# Fitting a minibinder to a FeoA-like domain

The surface covered by this binder had a hydrophobic middle, formed by leucines and a proline. It was bordered by an arginine-rich helix, an exposed strand edge, and a turn flanked by polar side chains. It belonged to the ferrous iron transporter FeoA-like domain-containing protein from Thermoprotei.

Target sequence: MRHEKREVRLSDVEEGRIYRIVRIEGTRMVRRRILDLGLLPGLKIKVVRRAPLKDPIEVVAKGNPISIRRAEASYVVLEEVEE

Starting minibinder, 73 residues: PGEWEYISDQTAIAESGDTLYLLMFELDEDGNEIADLYLFSLEAYLNGQASVTEAVYDLTKAEIDEIMEEVAQ

A model of the two together, with the target as the first chain:
């Protein structure tokens, strides 16, 4: 049996690790906004800045920075990418 | 190519022509399969600048099957 992969929400992710987006939850409107930021299932991302209590969260995807509000980031489900 | 890749049980993507297709599958309250379809410019996606160019909501299973077959050609 393989090790179970841990899912984590983008709102809870620490800087420096690379994750892959596995799904986006929430209402249709929330999902559309997140997709319009360029955050799609299958995409690899890295959190590059997370200030305490500060909104938004910054991630890098394909070399481009994307800012997402913490509340919206809670709907983005990730899995850690193993080397 | 025009093959669908499942990212998870609830998400599939395909590239065809200059378009990236994203299906997000759900069950309605009665347990019927439905999906939302999102289209993106493939060039914008490859450059990390994708945004939704078109969306079709509440696709039925028959519509999902038709779209998946059509895109895969």
């Amino acid at each position: 049996m393989r090790h179970e992969k841990r899912e984590v929400r983008l709102s809870d992710v620490e800087e420096g690790r690379i994750y892959r987006i596995v799904r986006i939850e929430g209402t249709r409107m929330v999902r559309r906004r997140i997709l319009d930021l360029g955050l799609l299932p299958g995409l690899k991302i890295k959190v590059v800045r997370r200030a305490p209590l500060k909104d938004p969260i910054e991630v890098v995807a394909k070399g481009n920075p994307i800012s997402i509000r913490r509340a919206e980031a809670s709907y983005v489900v990730l899995e850690e990418v193993e080397e | 190519p025009g093959e669908w890749e499942y990212i998870s049980d609830q998400t599939a993507i395909a590239e065809s022509g200059d378009t990236l297709y994203l299906l997000m599958f759900e069950l309605d309250e009665d347990g019927n399969e439905i999906a939302d379809l999102y289209l993106f410019s493939l060039e914008a996606y490859l450059n990390g600048q994708a945004s939704v160019t078109e969306a079709v909501y509440d696709l039925t299973k028959a519509e999902i099957d038709e779209i998946m077959e059509e895109v895969a050609q």

Every structure here was predicted, and every binding outcome was inferred from those predictions, with nothing measured.

In the starting model, the binder's L22, M24, Y38 and F40 gathered around target L35, while its E26, D36 and D58 formed salt bridges with the helix arginines. A script chose the substitutions, making each on the best design so far, called the incumbent.

## Along the arginine-rich helix

Trial 1 was V52I, and the predicted call was no real difference. In a binder loop, V52 had rested against target R32, L35 and D36, with a backbone hydrogen bond to the last. Isoleucine kept only the R32 and L35 contacts, and the packing of binder M24 and Y45 shifted. The two branched, nonpolar side chains seemed about equally suitable, and valine stayed.

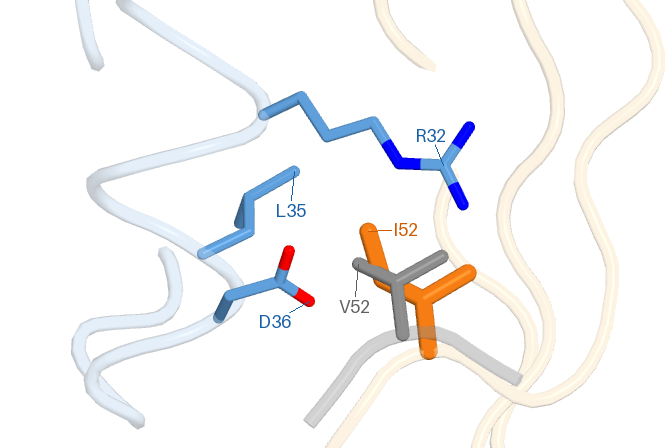
V52I beside target R32, L35 and D36, with the old side chain gray, the new one orange and target residues blue. Only one of the repeated predictions is pictured each time, with dashes for its possible hydrogen bonds; only those that persist from model to model count as bonds in the text.

Trial 2 assessed D36Q, in the binder's fourth strand, and the variant was predicted to underperform the incumbent. The aspartate had formed salt bridges with target R28 and R31, whereas glutamine only grazed R31. A neutral amide can hydrogen bond but cannot balance an arginine's charge, which probably explained the decline.

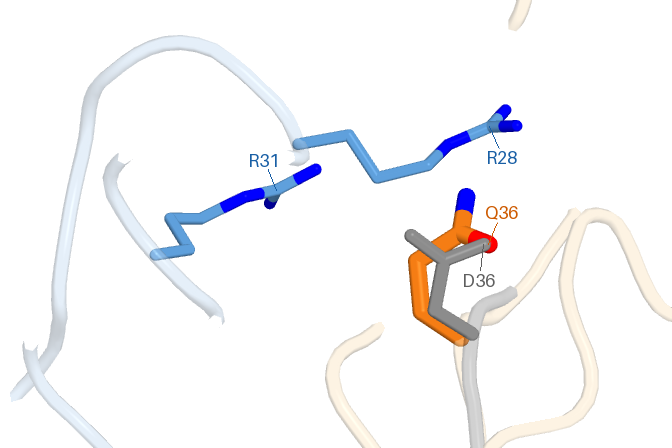
Binder D36Q with target R28 and R31.

## The loop facing target K62 and N64

In trial 3, G48N seemed unfavorable to predicted binding. This binder loop glycine had only brushed target A61, K62 and N64. Asparagine settled against N64, and binder Y45 gained a hydrogen bond to K62, but the backbone hydrogen bond from binder N47 to target N64 disappeared. The new contacts apparently did not repay that loss.

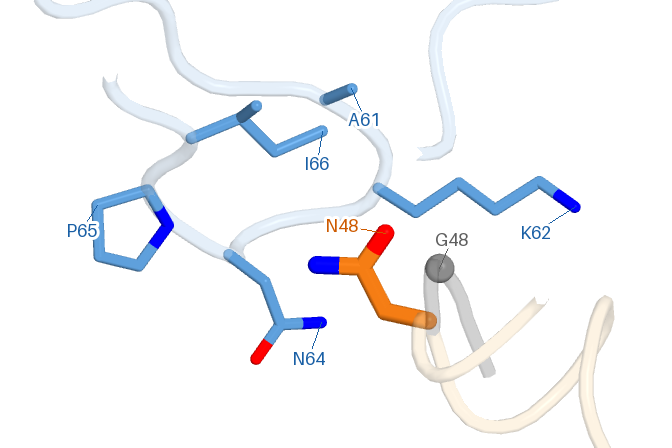
G48N with target A61, K62, N64, P65 and I66.

In the G48D variant of trial 4, the modelled interaction was weakened. Aspartate offered much that glycine had not, including a salt bridge with target K62 and a hydrogen bond to target N64. Yet binder N47 again lost its backbone bond, and binder V52 stopped packing against target D36. Even a complementary charge seemed to unsettle the loop.

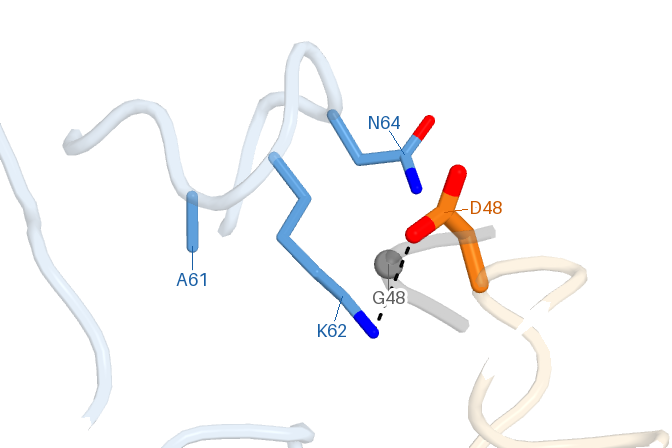
G48D with target A61, K62 and N64.

For trial 5, G48E, the computed call was worse. The longer acid lay against target K62 and N64 and made its own backbone hydrogen bond to N64. However, the bond from binder N47 vanished once more, as did a hydrogen bond between binder Y57 and target R32. The starting design remained the incumbent.

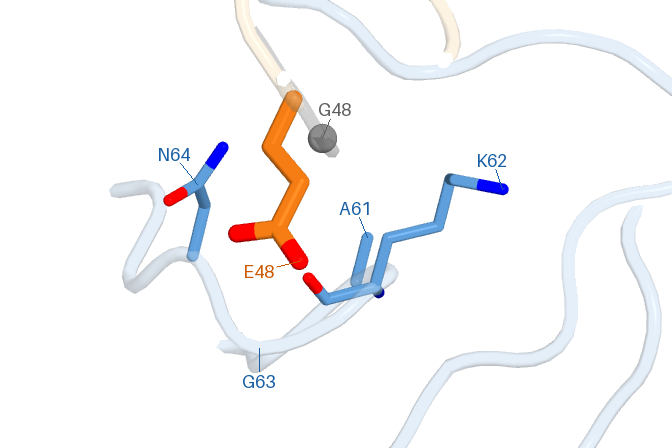
G48E with target A61, K62, G63 and N64.

## The hydrophobic middle and its borders

Trial 6 assessed I7F, in the binder's first strand, and the design was predicted to perform like the incumbent. Isoleucine had covered target V22, P41 and G42. Phenylalanine kept P41 and G42 and traded V22 for R20. The larger ring appeared to relocate the packing without improving it, and it was not kept.

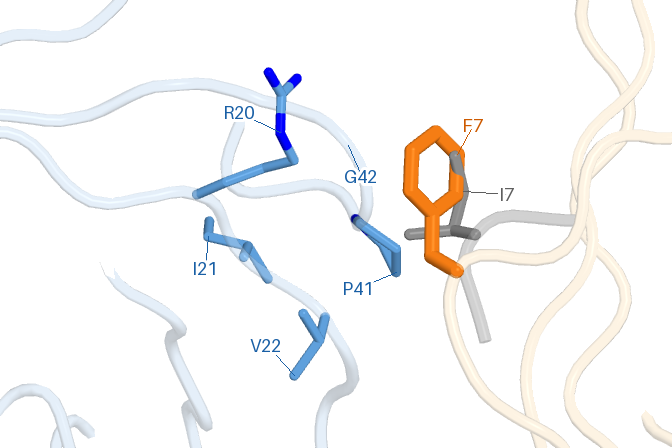
I7F with target R20, I21, V22, P41 and G42.

Placed in the incumbent for trial 7, F40Y seemed favorable to predicted binding. From the binder's fourth strand, phenylalanine had touched target L35 and L40, while tyrosine touched only L40. Binder M24 also left target I24, L35 and P41 for R31. A hydroxyl can suit a partly exposed ring, but these contacts did not explain the gain. F40Y was carried forward.

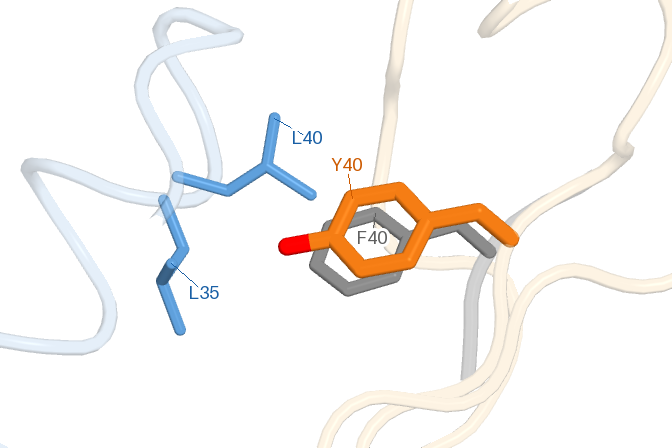
Binder F40Y with target L35 and L40.

In trial 8's S51G variant, the computed interaction was weakened. This binder loop serine had no lasting target contact in the new incumbent. Glycine skimmed target D36, and binder V52 gained a backbone hydrogen bond to the same residue. With no lost contact to blame, one possibility was that glycine made the loop too flexible.

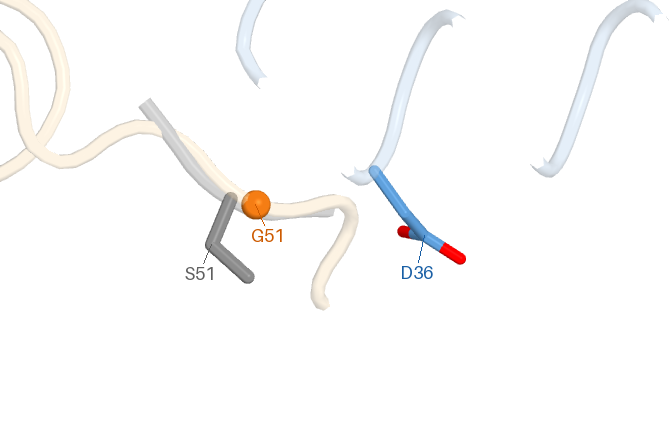
S51G with target D36.

Trial 9 was T11V, and the predicted call was far worse. Threonine, in the binder's second strand, had leaned on target P41. Valine kept that contact and added target R23, while binder M24 moved from target R31 to L35. The two side chains are similar in shape, so the missing hydroxyl may have mattered, though the contacts did not account for so large a drop.

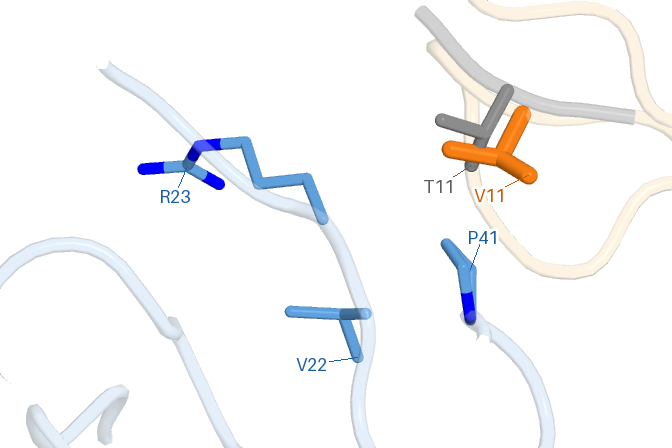
T11V with target V22, R23 and P41.

Trial 10 assessed E5D, and in the prediction the binder matched the incumbent. Neither acid held a consistent target contact from this spot on the first strand. Shortening the side chain while keeping its charge apparently changed little, and glutamate stayed.

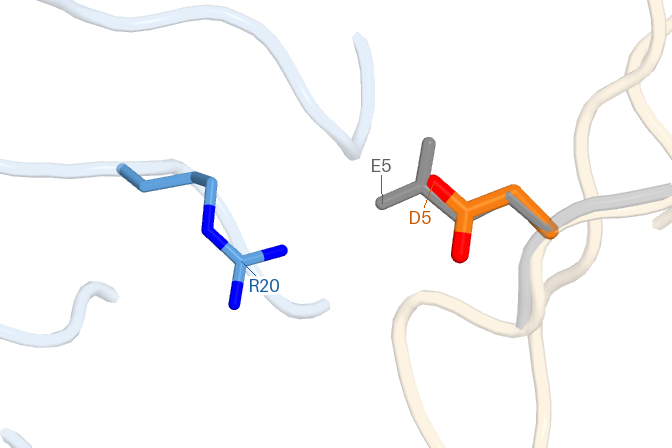
E5D with target R20.

In trial 11, L20I appeared unfavorable to modelled binding. Leucine, in the binder's third strand, had just reached target L40, and isoleucine made no stable contact. Binder M24 returned from target R31 to I24, L35 and P41, but binder G48 lost a backbone hydrogen bond that it made to target N64 in the incumbent. Branching closer to the backbone may have altered how the binder sat.

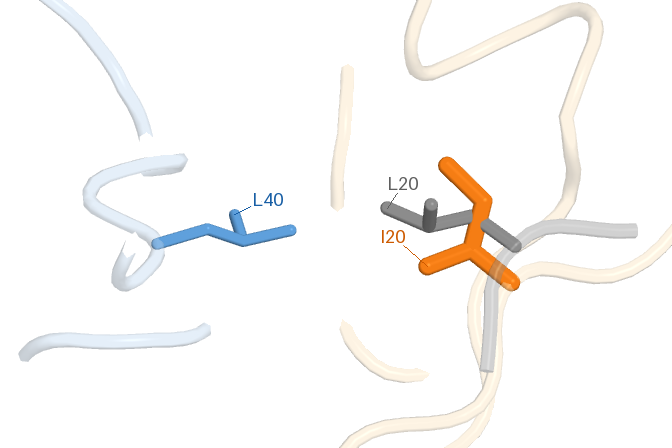
L20I with target L40.

In the Y45W variant of trial 12, the predicted interaction was greatly weakened. From the binder's first helix, tyrosine had spanned target L40 and K62, and tryptophan kept only L40. Elsewhere, binder I7 parted from target V22, binder L22 parted from target P41, and binder G48 lost its bond to target N64. Such scattered losses suggested that the bulkier ring displaced the binder.

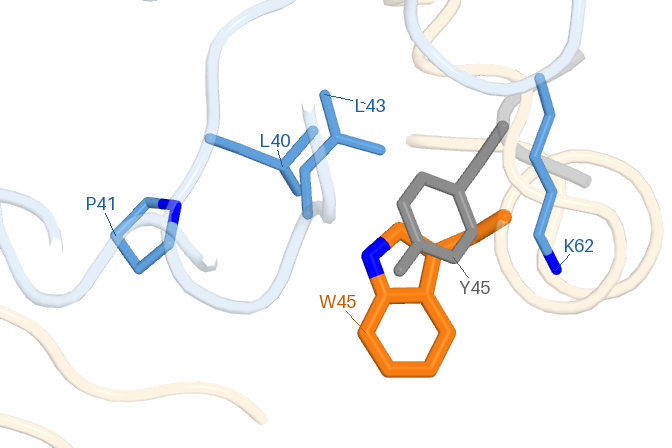
Y45W with target L40, P41, L43 and K62.

For trial 13, E26W, the computed call was far worse. Glutamate, in the binder's third strand, had formed a salt bridge with target R31. The tryptophan variant could not be placed reliably on the target, so its contacts were unknown. Lost charge, added bulk or both could have been responsible.

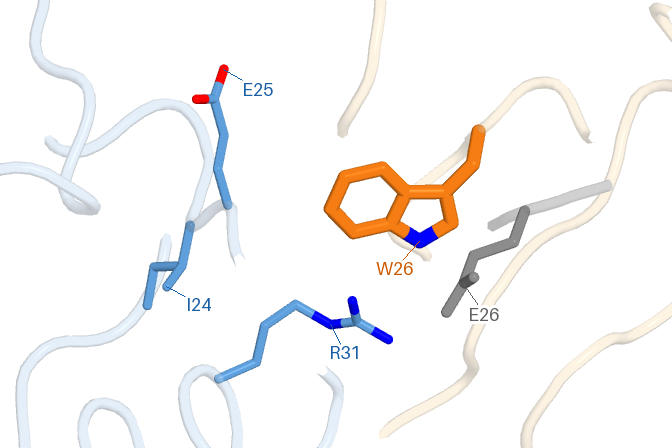
E26W with target I24, E25 and R31.

## The strand edge at target V22

Trial 14 assessed I7T, and the binder was predicted to outperform the incumbent. Threonine gave up isoleucine's contacts with target P41 and G42, stayed against V22, and added a hydrogen bond to the V22 backbone. Binder M24 also regained target I24, L35 and P41.

An exposed strand edge offers backbone groups that a hydroxyl can pair with, which neither isoleucine nor phenylalanine can do through its side chain. That plausibly explained why threonine helped where a larger hydrophobe had not. I7T joined F40Y in the incumbent.

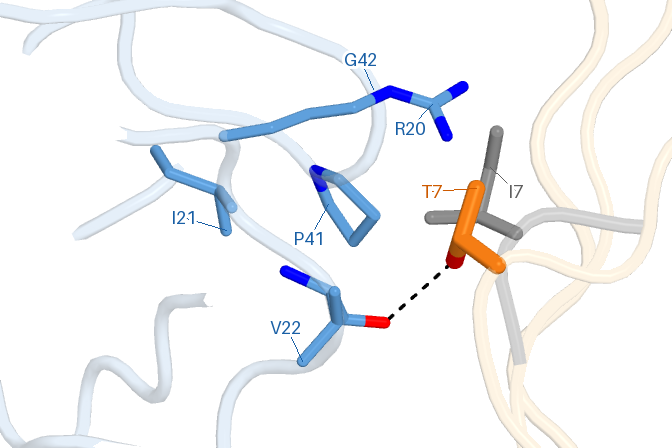
I7T with target R20, I21, V22, P41 and G42.

## The binder loop from G48 to V52

Placed in this incumbent for trial 15, G48N seemed strongly unfavorable to predicted binding. Asparagine preserved glycine's backbone hydrogen bond to target N64 and added packing against it. As in trial 3, however, neighboring binder N47 lost its own bond to N64, suggesting that the loop still could not take a side chain here without shifting.

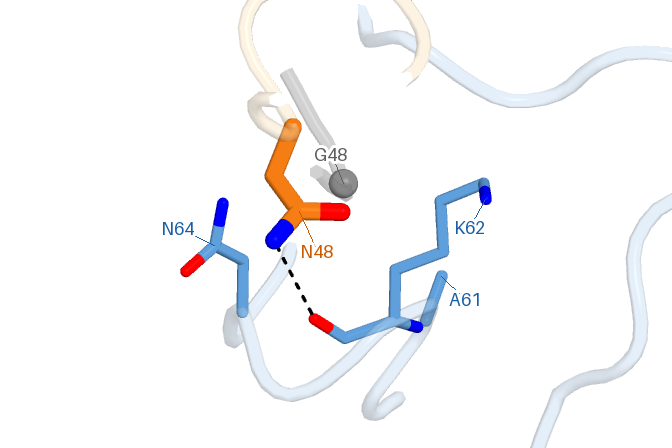
G48N with target A61, K62 and N64.

In trial 16's V52N variant, the modelled interaction was weakened. The binder's valine had rested on target R32, while asparagine found no regular partner. Arginine has a hydrocarbon stem that nonpolar groups can lie against, which may be why isoleucine had been tolerated here and a polar amide was not.

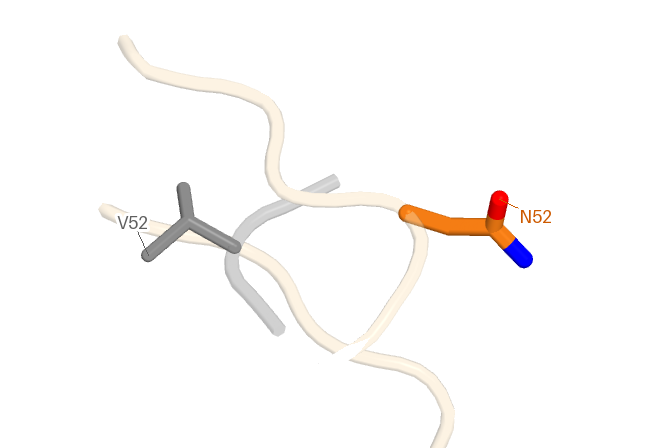
V52N, with the old binder laid onto the new pose and no target residue near enough to draw.

Trial 17 was Q49Y, and the predicted call was far worse. The binder's glutamine had made only glancing contact with target N64, and tyrosine held none. The larger changes were distant. Binder T7 left target V22 to bond with the backbone of P41, and binder E5 lost the salt bridge it made with target R20 in this incumbent. New contacts from binder Q10 to target I24 and binder L22 to target L40 pointed to a shifted fit.

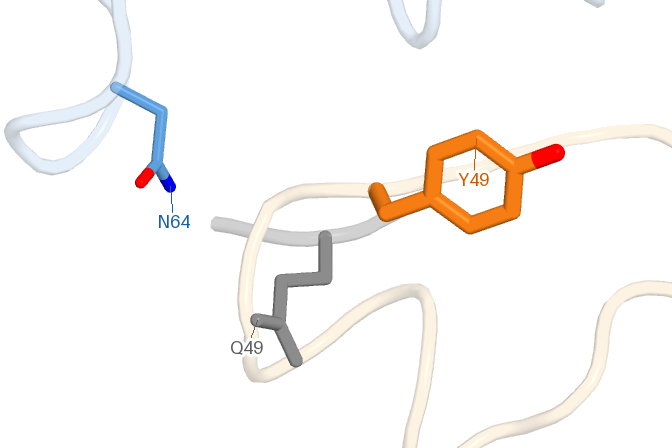
Q49Y with target N64.

Trial 18 assessed S51G on the current incumbent, and the variant was predicted to underperform it by a wide margin. Serine had no persistent target contact, and glycine again just skimmed target D36. Binder Y40 gained a hydrogen bond to the backbone of target L35, but binder T7 swapped target V22 for P41 and binder E5 lost target R20. The resemblance to trial 17 suggested that this loop helped set the placement of the whole binder.

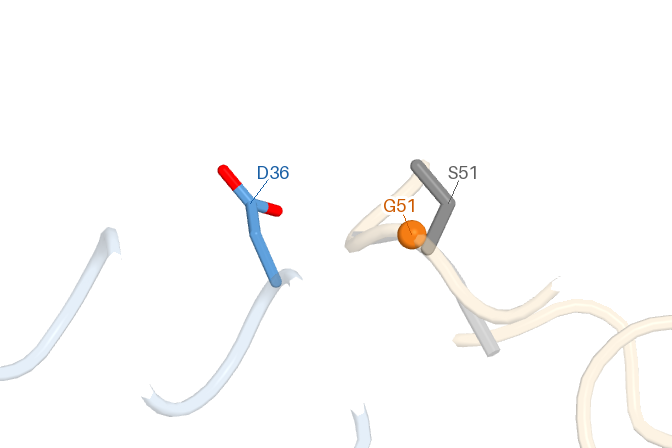
S51G with target D36, the old binder laid onto the new pose.

In trial 19, G48L appeared strongly unfavorable to computed binding. Leucine lay against target K62 and N64, but the backbone bonds to N64 from binder positions 47 and 48 were both gone, as was the salt bridge from binder E5 to target R20. Amide, acidic and hydrophobic replacements had now all fared poorly, so glycine's small size or backbone freedom was probably what counted.

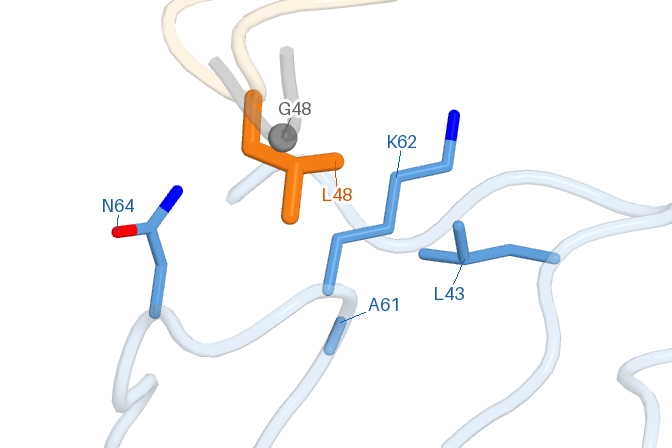
G48L with target L43, A61, K62 and N64.

## The whole interface

The best design carried I7T and F40Y, and was predicted to be a far better binder than the starting one.

Final sequence: PGEWEYTSDQTAIAESGDTLYLLMFELDEDGNEIADLYLYSLEAYLNGQASVTEAVYDLTKAEIDEIMEEVAQ

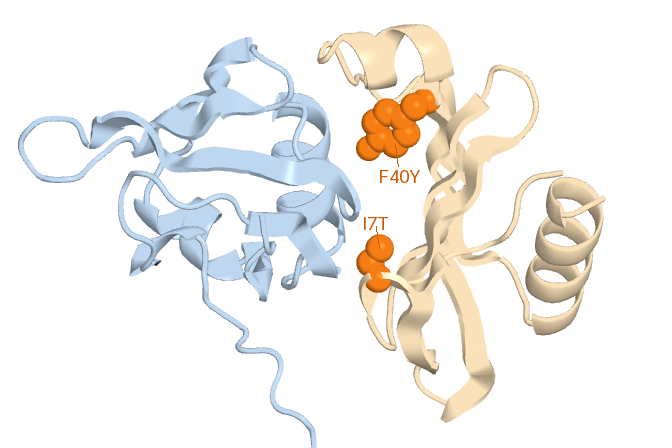
The final complex, with the target pale blue, the binder pale orange and the side chains changed by I7T and F40Y as orange spheres.

What did this target want from a binder? Over target L35, L40 and P41, the predictions favored a nonpolar and aromatic cover, supplied by binder L22, M24, Y38, Y40 and Y45, although the first three were never varied. Tyrosine was preferred to phenylalanine at binder position 40 and, by a wide margin, to tryptophan at 45. Leucine was preferred to isoleucine at 20.

Around that center, the predictions favored matched polar groups. Binder E26, D36 and D58 met target R28 and R31, and the uncharged replacements tried at 26 and 36 both hurt. Small hydroxyl side chains at binder positions 7 and 8 bonded to the backbone of target V22, and threonine did far better than valine at 11.

In the binder loop, the predictions favored glycine at 48, which left the backbone paired with target N64, and a branched nonpolar residue at 52 against target R32. They argued against tyrosine at 49 and glycine at 51, although the residues there hardly met the target. Most consistently, they argued against gaining side-chain contacts at 48 at the cost of the neighboring backbone hydrogen bond.